# Substitutions in a minibinder against a glycosyl hydrolase family 32 protein

The target was the glycosyl hydrolase family 32 C-terminal domain-containing protein from Pedosphaera parvula.

Target sequence: MLHKGQDAWTNRVLKANEVLPLEPSGRLFHIKAEVEIPEGARLTFNIRGIPVVLTPKSIESGTGPVSVMGRIKSVEILVDRASIEAFVNEGEISSTRFVLPNENGLSVKADGGSVTIQSLSVYTLNSAWKDGIGD

Starting binder sequence: GLEIDISIDDFARILQENEDKFSVTQIRAWREGGFRMHLFRVQDKKNPEYSFNILVERDPKTRRLLVRVL

In silico complex, binder last:
Amino acid sequence: MLHKGQDAWTNRVLKANEVLPLEPSGRLFHIKAEVEIPEGARLTFNIRGIPVVLTPKSIESGTGPVSVMGRIKSVEILVDRASIEAFVNEGEISSTRFVLPNENGLSVKADGGSVTIQSLSVYTLNSAWKDGIGD
Amino acid sequence: GLEIDISIDDFARILQENEDKFSVTQIRAWREGGFRMHLFRVQDKKNPEYSFNILVERDPKTRRLLVRVL
């Protein structure tokens, strides 16, 4: 109900260096993804010009890498006006950056190898969303 | 200790204005009584032995943070 629109992808393989545009405009996002990132590969969400980088075992959003015990299987990213909060493997770890992005748009890119996006949903929010999403 | 009540926007701006001098690393994040808590280490990039921690308490119902220097 609070979401303005939704885009979804399933079983989308990104080749190395391939960029998948998700939303060319907008500032507030709720991103949910299930991913398979092989060794040597990375998946980078470009969130209004701010990178959130996933490796097979870690996430980096600008406040140092944080690692899971096993491998990254899923990520949920909440994009607010002044913060980006990422939660990995249904909350096993999180990485938060307080930041004022200066671009619009959202995309995701694979590097170092192919990355499988088993599922990806992007909800673009409008100005009606005043509070952060509660966890 | 110093404790500051500040908007998320202003806090983000302060961090951005000082990112050439200090690095910020998230040490821990957790939930406590409905608040999101963040422990960050702030470290001088040129003098890494100079560092301190800050505790950031985020109320999800407002856009305010309570920031404590530890």

Every structure and binding effect described here was predicted by computer, not measured.

## 1. V24N

The binder substitution V24N, in strand 2, reduced predicted binding. Valine had grazed target loop residues G62, T63 and G64, while asparagine reached only the first two. Such faint contacts explained little, though asparagine's poorer suitability for strands may have mattered. The starting design remained the baseline.

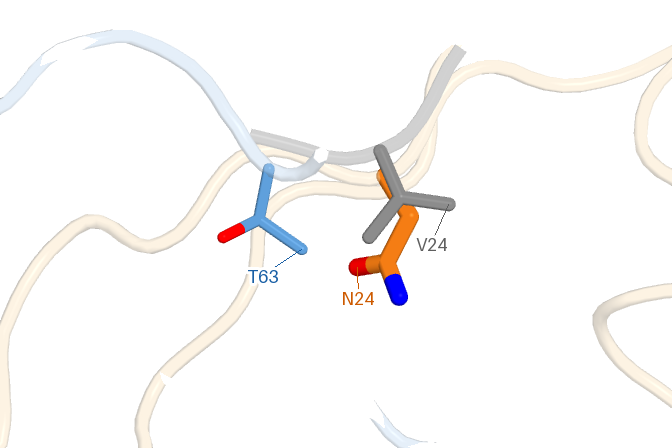
V24N near target T63, with the old side chain gray, the new one orange and the target blue. Dashes in these pictures mark polar contacts in a single prediction; the discussion ignores those that don't recur across predictions.

## 2. R63I

R63I, in strand 5, was expected to help. Arginine had formed a salt bridge with target D80, but also lay against the positively charged target R81. Isoleucine only brushed that residue, so relief from repulsion may have outweighed the lost bridge. This design became the baseline.

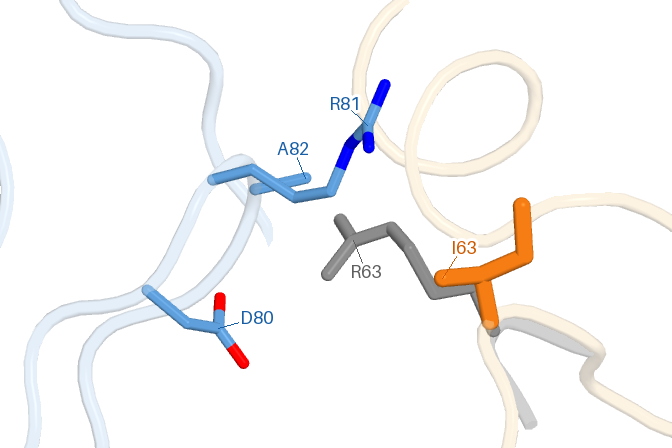
R63I beside target D80, R81 and A82.

## 3. R58W

The predicted effect of R58W, in strand 4, was strongly negative. Arginine's salt bridge to target D80 and hydrogen bond to target S83 gave way to packing against target S83 and F98. In these surroundings, the bulky ring apparently could not make up for the polar contacts, and arginine stayed.

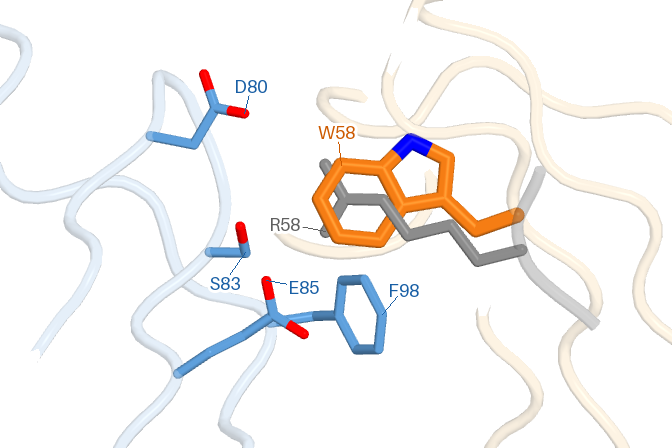
R58W among target D80, S83, E85 and F98.

## 4. D9W

With D9W in helix 1, the design was expected to be a weaker binder. Tryptophan rested on target R81 and L100, but the salt bridge to target R81 disappeared, and binder R13 lost its contact with target L100. The added packing probably did not repay those losses, and the baseline stood.

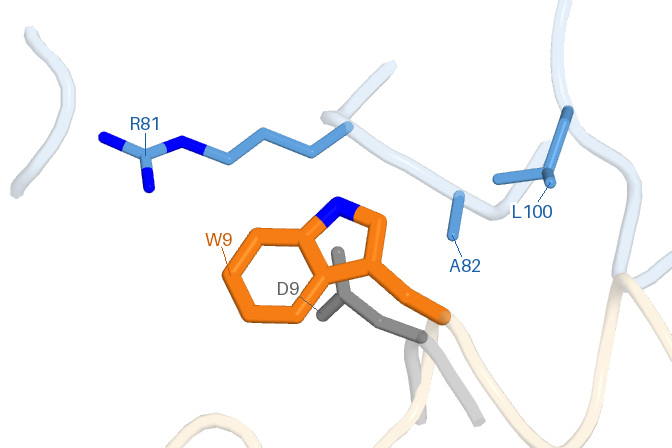
D9W with target R81, A82 and L100.

## 5. D9G, E19I, R31G and H38D

Together, D9G, E19I, R31G and H38D greatly reduced predicted binding and were discarded. No reliable bound arrangement emerged. Previously, binder D9 and E19 had formed salt bridges with target R81 and R97, respectively, and binder R31 had touched target D135. Binder H38 had rested on target T96 and F98, where a partly buried aspartate could be costly, although no single cause was isolated.

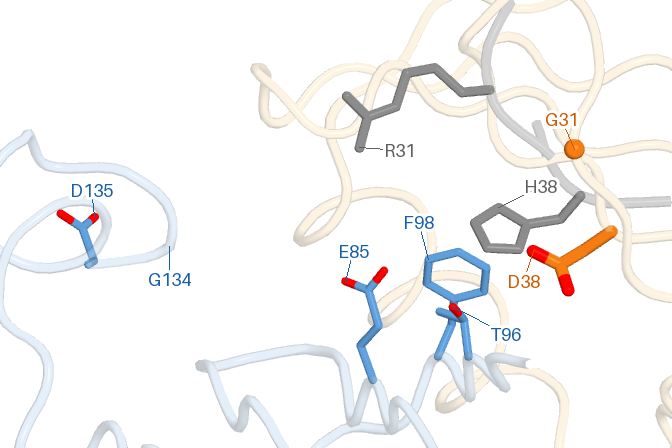
H38D and R31G with target E85, T96, F98 and D135.

## 6. I63N

I63N was expected to hurt. Isoleucine's light touch on target R81 vanished, and asparagine found no lasting partner. A nonpolar group may have better suited the hydrocarbon stretch of that arginine, so the baseline kept I63.

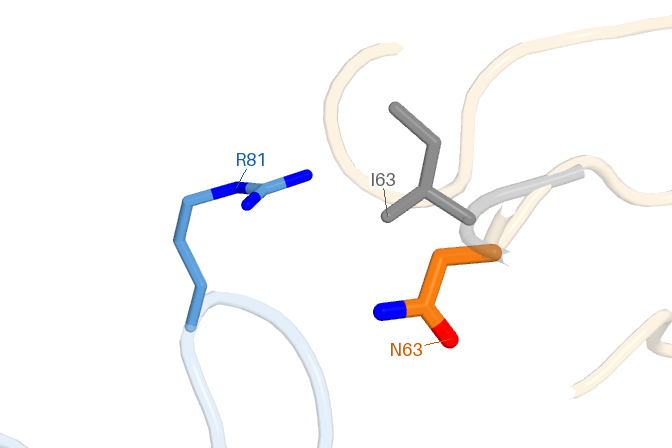
I63N next to target R81.

## 7. R13Q, Q16N, H38N and I63R

Predicted binding improved with R13Q, Q16N, H38N and I63R, and all four entered the baseline. On the binder's helix, Q13 still met target L100, while N16 gave up glutamine's contacts with target V99 and L100. In strand 3, N38 gained a hydrogen bond to target T96 but no longer reached target F98.

Binder R63 regained both its bridge to target D80 and its closeness to target R81. Since isoleucine had earlier outperformed it, the gain plausibly came from the other substitutions or from the combination.

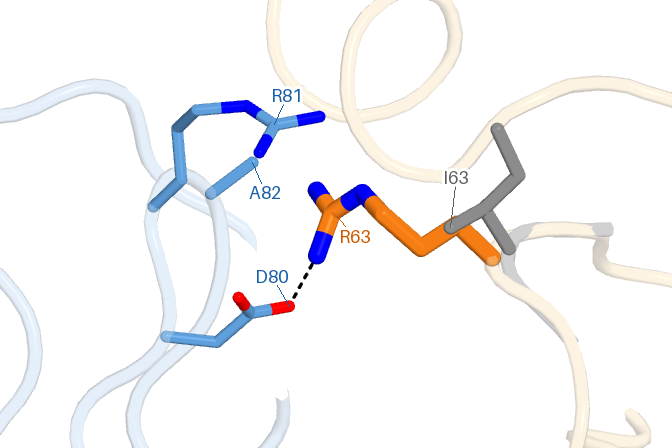
I63R alongside target D80, R81 and A82.

## 8. T25Y, R36K and R58K

T25Y, R36K and R58K had a negative predicted effect and were not kept. In the baseline, binder R36 bridged to target E85 and leaned on target F87, while binder R58 now lacked a stable partner. Both lysines paired with target E85, K36 added a hydrogen bond to target T96, and Y25 skimmed target T63 and G64. These apparent gains did not explain the result.

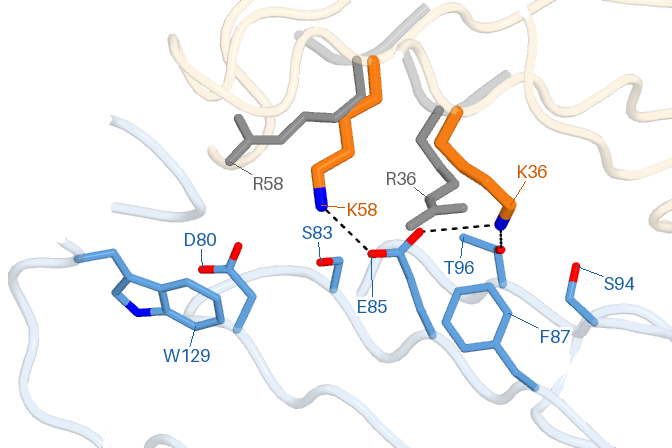
R36K and R58K with target E85, F87 and T96.

## 9. Q26E, R36L and N38V

A much weaker binder was expected from Q26E, R36L and N38V, so the baseline was retained. The design could not be placed with confidence. Binder Q26 had paired backbone to backbone with target T63 and hydrogen-bonded to the backbone of target S94 and T96. Glutamate lacks glutamine's side-chain donor, while leucine and valine could not preserve the polar links to target E85 and T96. Any of these losses may have contributed.

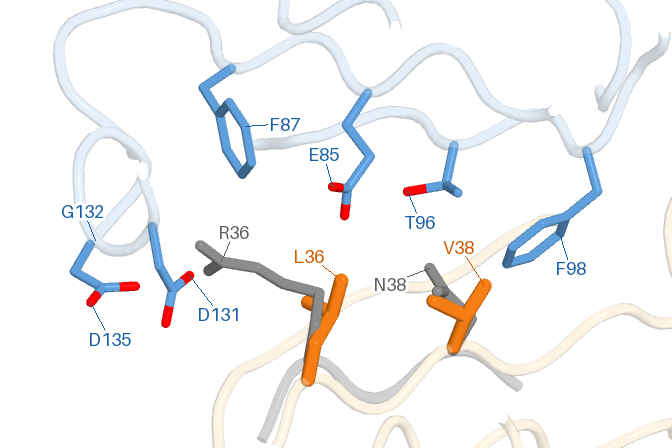
R36L and N38V, overlaid on the baseline's pose, near target E85, F87, T96 and F98.

## 10. V24I, A29L, R58M and L65F

Predicted binding fell sharply with V24I, A29L, R58M and L65F, and none was adopted. The bound position became uncertain. Of the original binder residues, only L65 had made a substantial contact, against target F98. Crowding there, or where the small A29 had approached target S94, was one possible explanation.

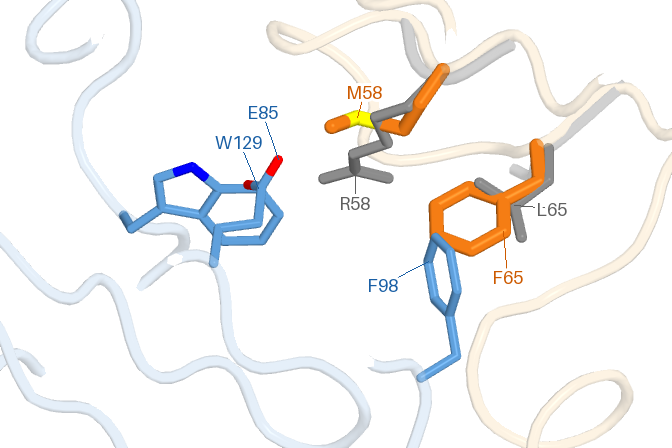
R58M and L65F, placed on the baseline's pose, with target E85, F98 and W129.

## 11. D9E, N38H and V42I

The combination of D9E, N38H and V42I was expected to hurt and was dropped. Binder E9 preserved the bridge to target R81 and added contact with target A82, while position 42 stayed out of contact. Histidine still touched target T96 but lost asparagine's hydrogen bond. That loss was a plausible cause, consistent with design 7, though never tested alone.

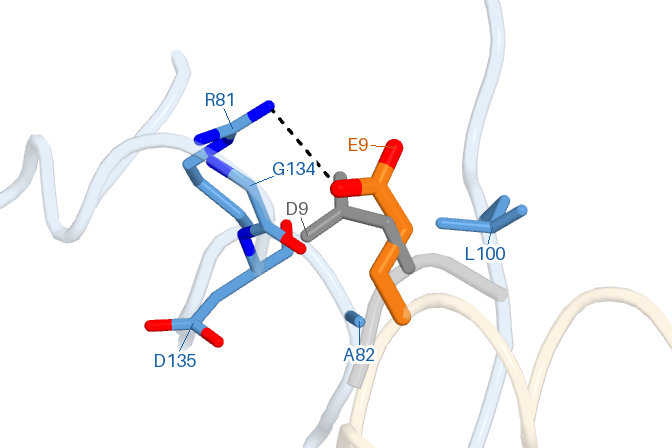
D9E near target R81, A82 and L100.

## 12. L15D, Q26I and L65P

For L15D, Q26I and L65P, the predicted effect was severely negative, leaving the baseline as it was. No dependable complex was obtained. Isoleucine could not reproduce glutamine's side-chain hydrogen bonds to the target backbone. Aspartate introduced charge at a position that had bordered target F98, and proline may have distorted strand 5 where leucine had met the same ring.

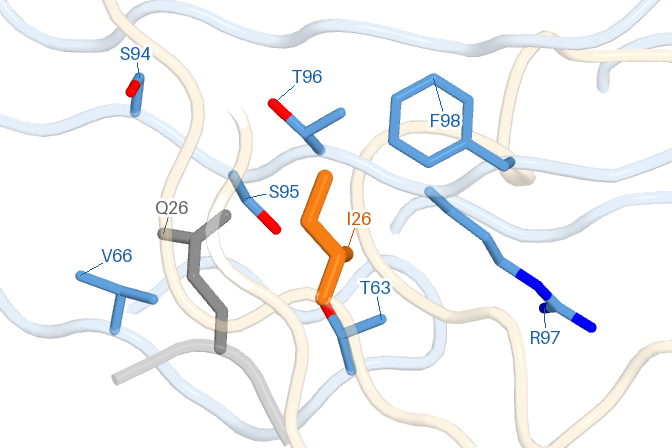
Q26I, superimposed on the baseline's pose, with target T63, S94 and T96.

## 13. I8V, D9T, A29S and P60A

Predicted binding was essentially unchanged by I8V, D9T, A29S and P60A, which were not carried forward. Binder V8 maintained packing against target A82 and F98, and loop position 60 remained out of contact. The bridges from binder D9 to target R81 and binder R36 to target E85 were lost. A new hydrogen bond from S29 to target S94 may have compensated, or those bridges may have contributed little.

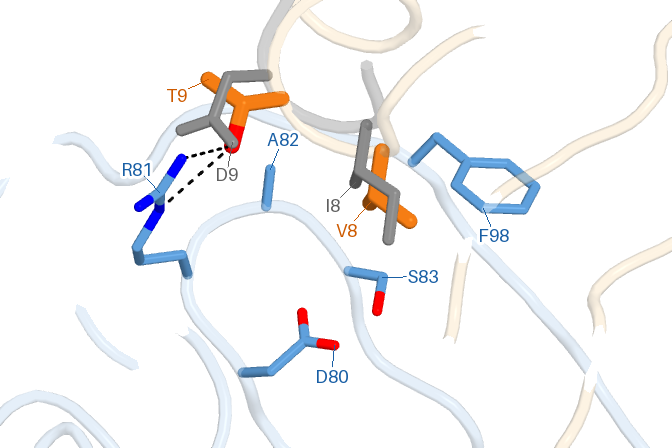
I8V and D9T beside target R81, A82 and F98.

## 14. R31E, R36D, R58L and R63V

R31E, R36D, R58L and R63V were expected to hurt greatly, and the baseline held. The design had no convincing placement. Binder R36 and R63 had paired with target E85 and D80, respectively. Removing four arginines while adding two acids probably left the binder poorly matched to this acidic patch.

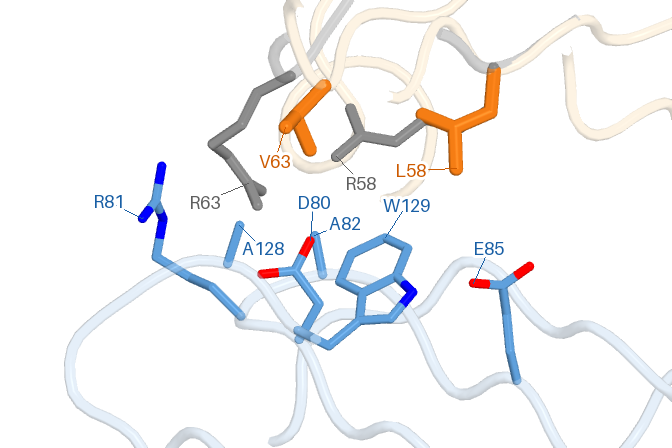
R63V and R58L, laid over the baseline's pose, near target D80, R81 and E85.

## 15. R31Y, R36M and R58N

The design carrying R31Y, R36M and R58N was expected to be a far weaker binder and was set aside. Its position on the target was unresolved. Of these binder arginines, only R36 had made persistent contacts, with target E85 and F87. Its replacement was a reasonable suspect, as was the overall loss of positive charge.

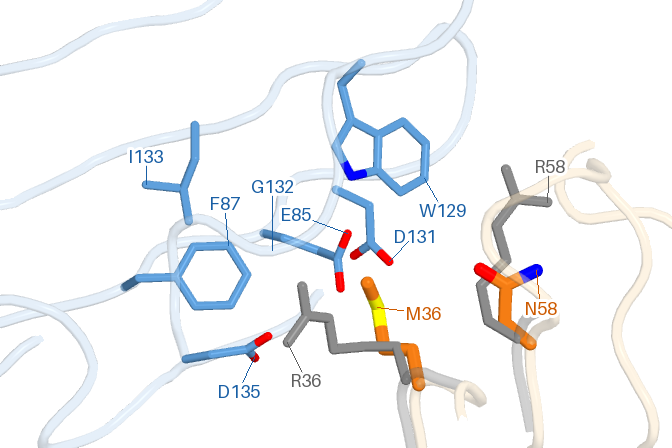
R36M and R58N, mapped onto the baseline's pose, with target E85, F87 and W129.

## 16. I8T, S51F and R58W

I8T, S51F and R58W had a positive predicted effect and joined the baseline. Where binder R58 had been unengaged, tryptophan lay across target S83, E85, T96 and F98. Binder T8 kept contact with target F98 but not A82, F51 made no lasting contact, and N38 lost its hold on target T96.

The ring's broad packing was a likely contributor, although it was not isolated. Unlike in design 3, R58W here sacrificed no steady polar contacts of the arginine, which may explain the opposite outcome.

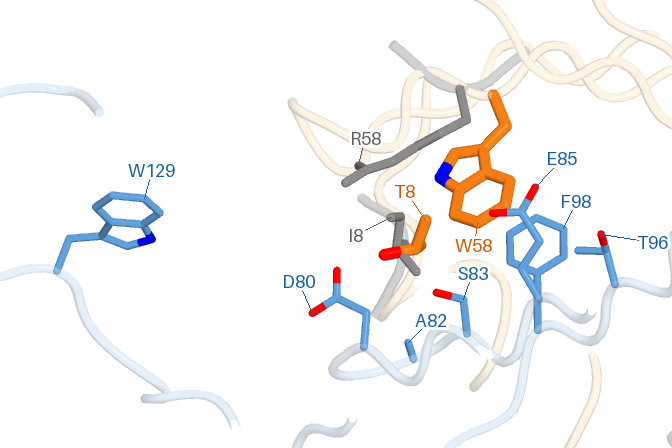
R58W and I8T among target A82, S83, E85, T96 and F98.

## The resulting design

Design 16 was the best overall, with predicted binding greatly improved over the start. It carried I8T, R13Q, Q16N, H38N, S51F and R58W.

Final binder sequence: GLEIDISTDDFAQILNENEDKFSVTQIRAWREGGFRMNLFRVQDKKNPEYFFNILVEWDPKTRRLLVRVL

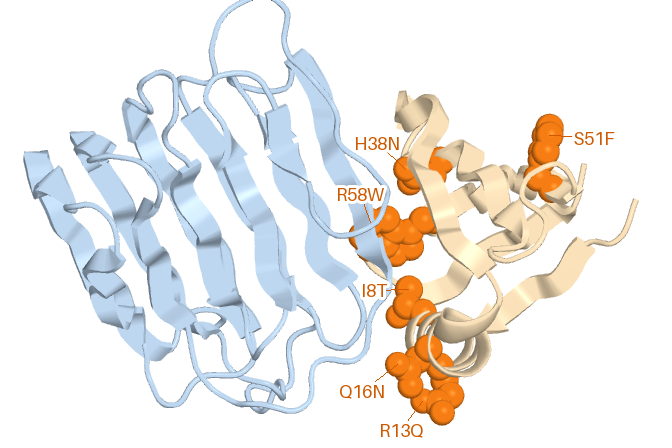
The whole final complex, with the target pale blue, the binder pale orange and side chains that differ from the start as orange spheres.

## What the predictions favored

The predictions favored a largely nonpolar cradle around target F98, built from binder F11, A12, F40, V56, W58 and L65, together with T8. Beside it, binder A12 and Q13 covered target L100. Tryptophan suited position 58 only in the later combination, once arginine there had lost its partners.

Around this core, the favored binder kept glutamine at 26 to hydrogen-bond with the target backbone and arginine at 36 facing target E85. Asparagine at 38 appeared preferable to histidine, although its hydrogen bond did not last. Position 63 accommodated arginine or isoleucine, with isoleucine ahead in the direct comparison. Binder D9 paired with target R81, but that bridge seemed dispensable in one combination.

The predictions disfavored tryptophan at binder position 9 and asparagine in place of V24 or I63. Combinations that replaced binder Q26 or L65, removed the positive charge at 36, or put acids near target F98 all fared very poorly, although none of those features was tested alone.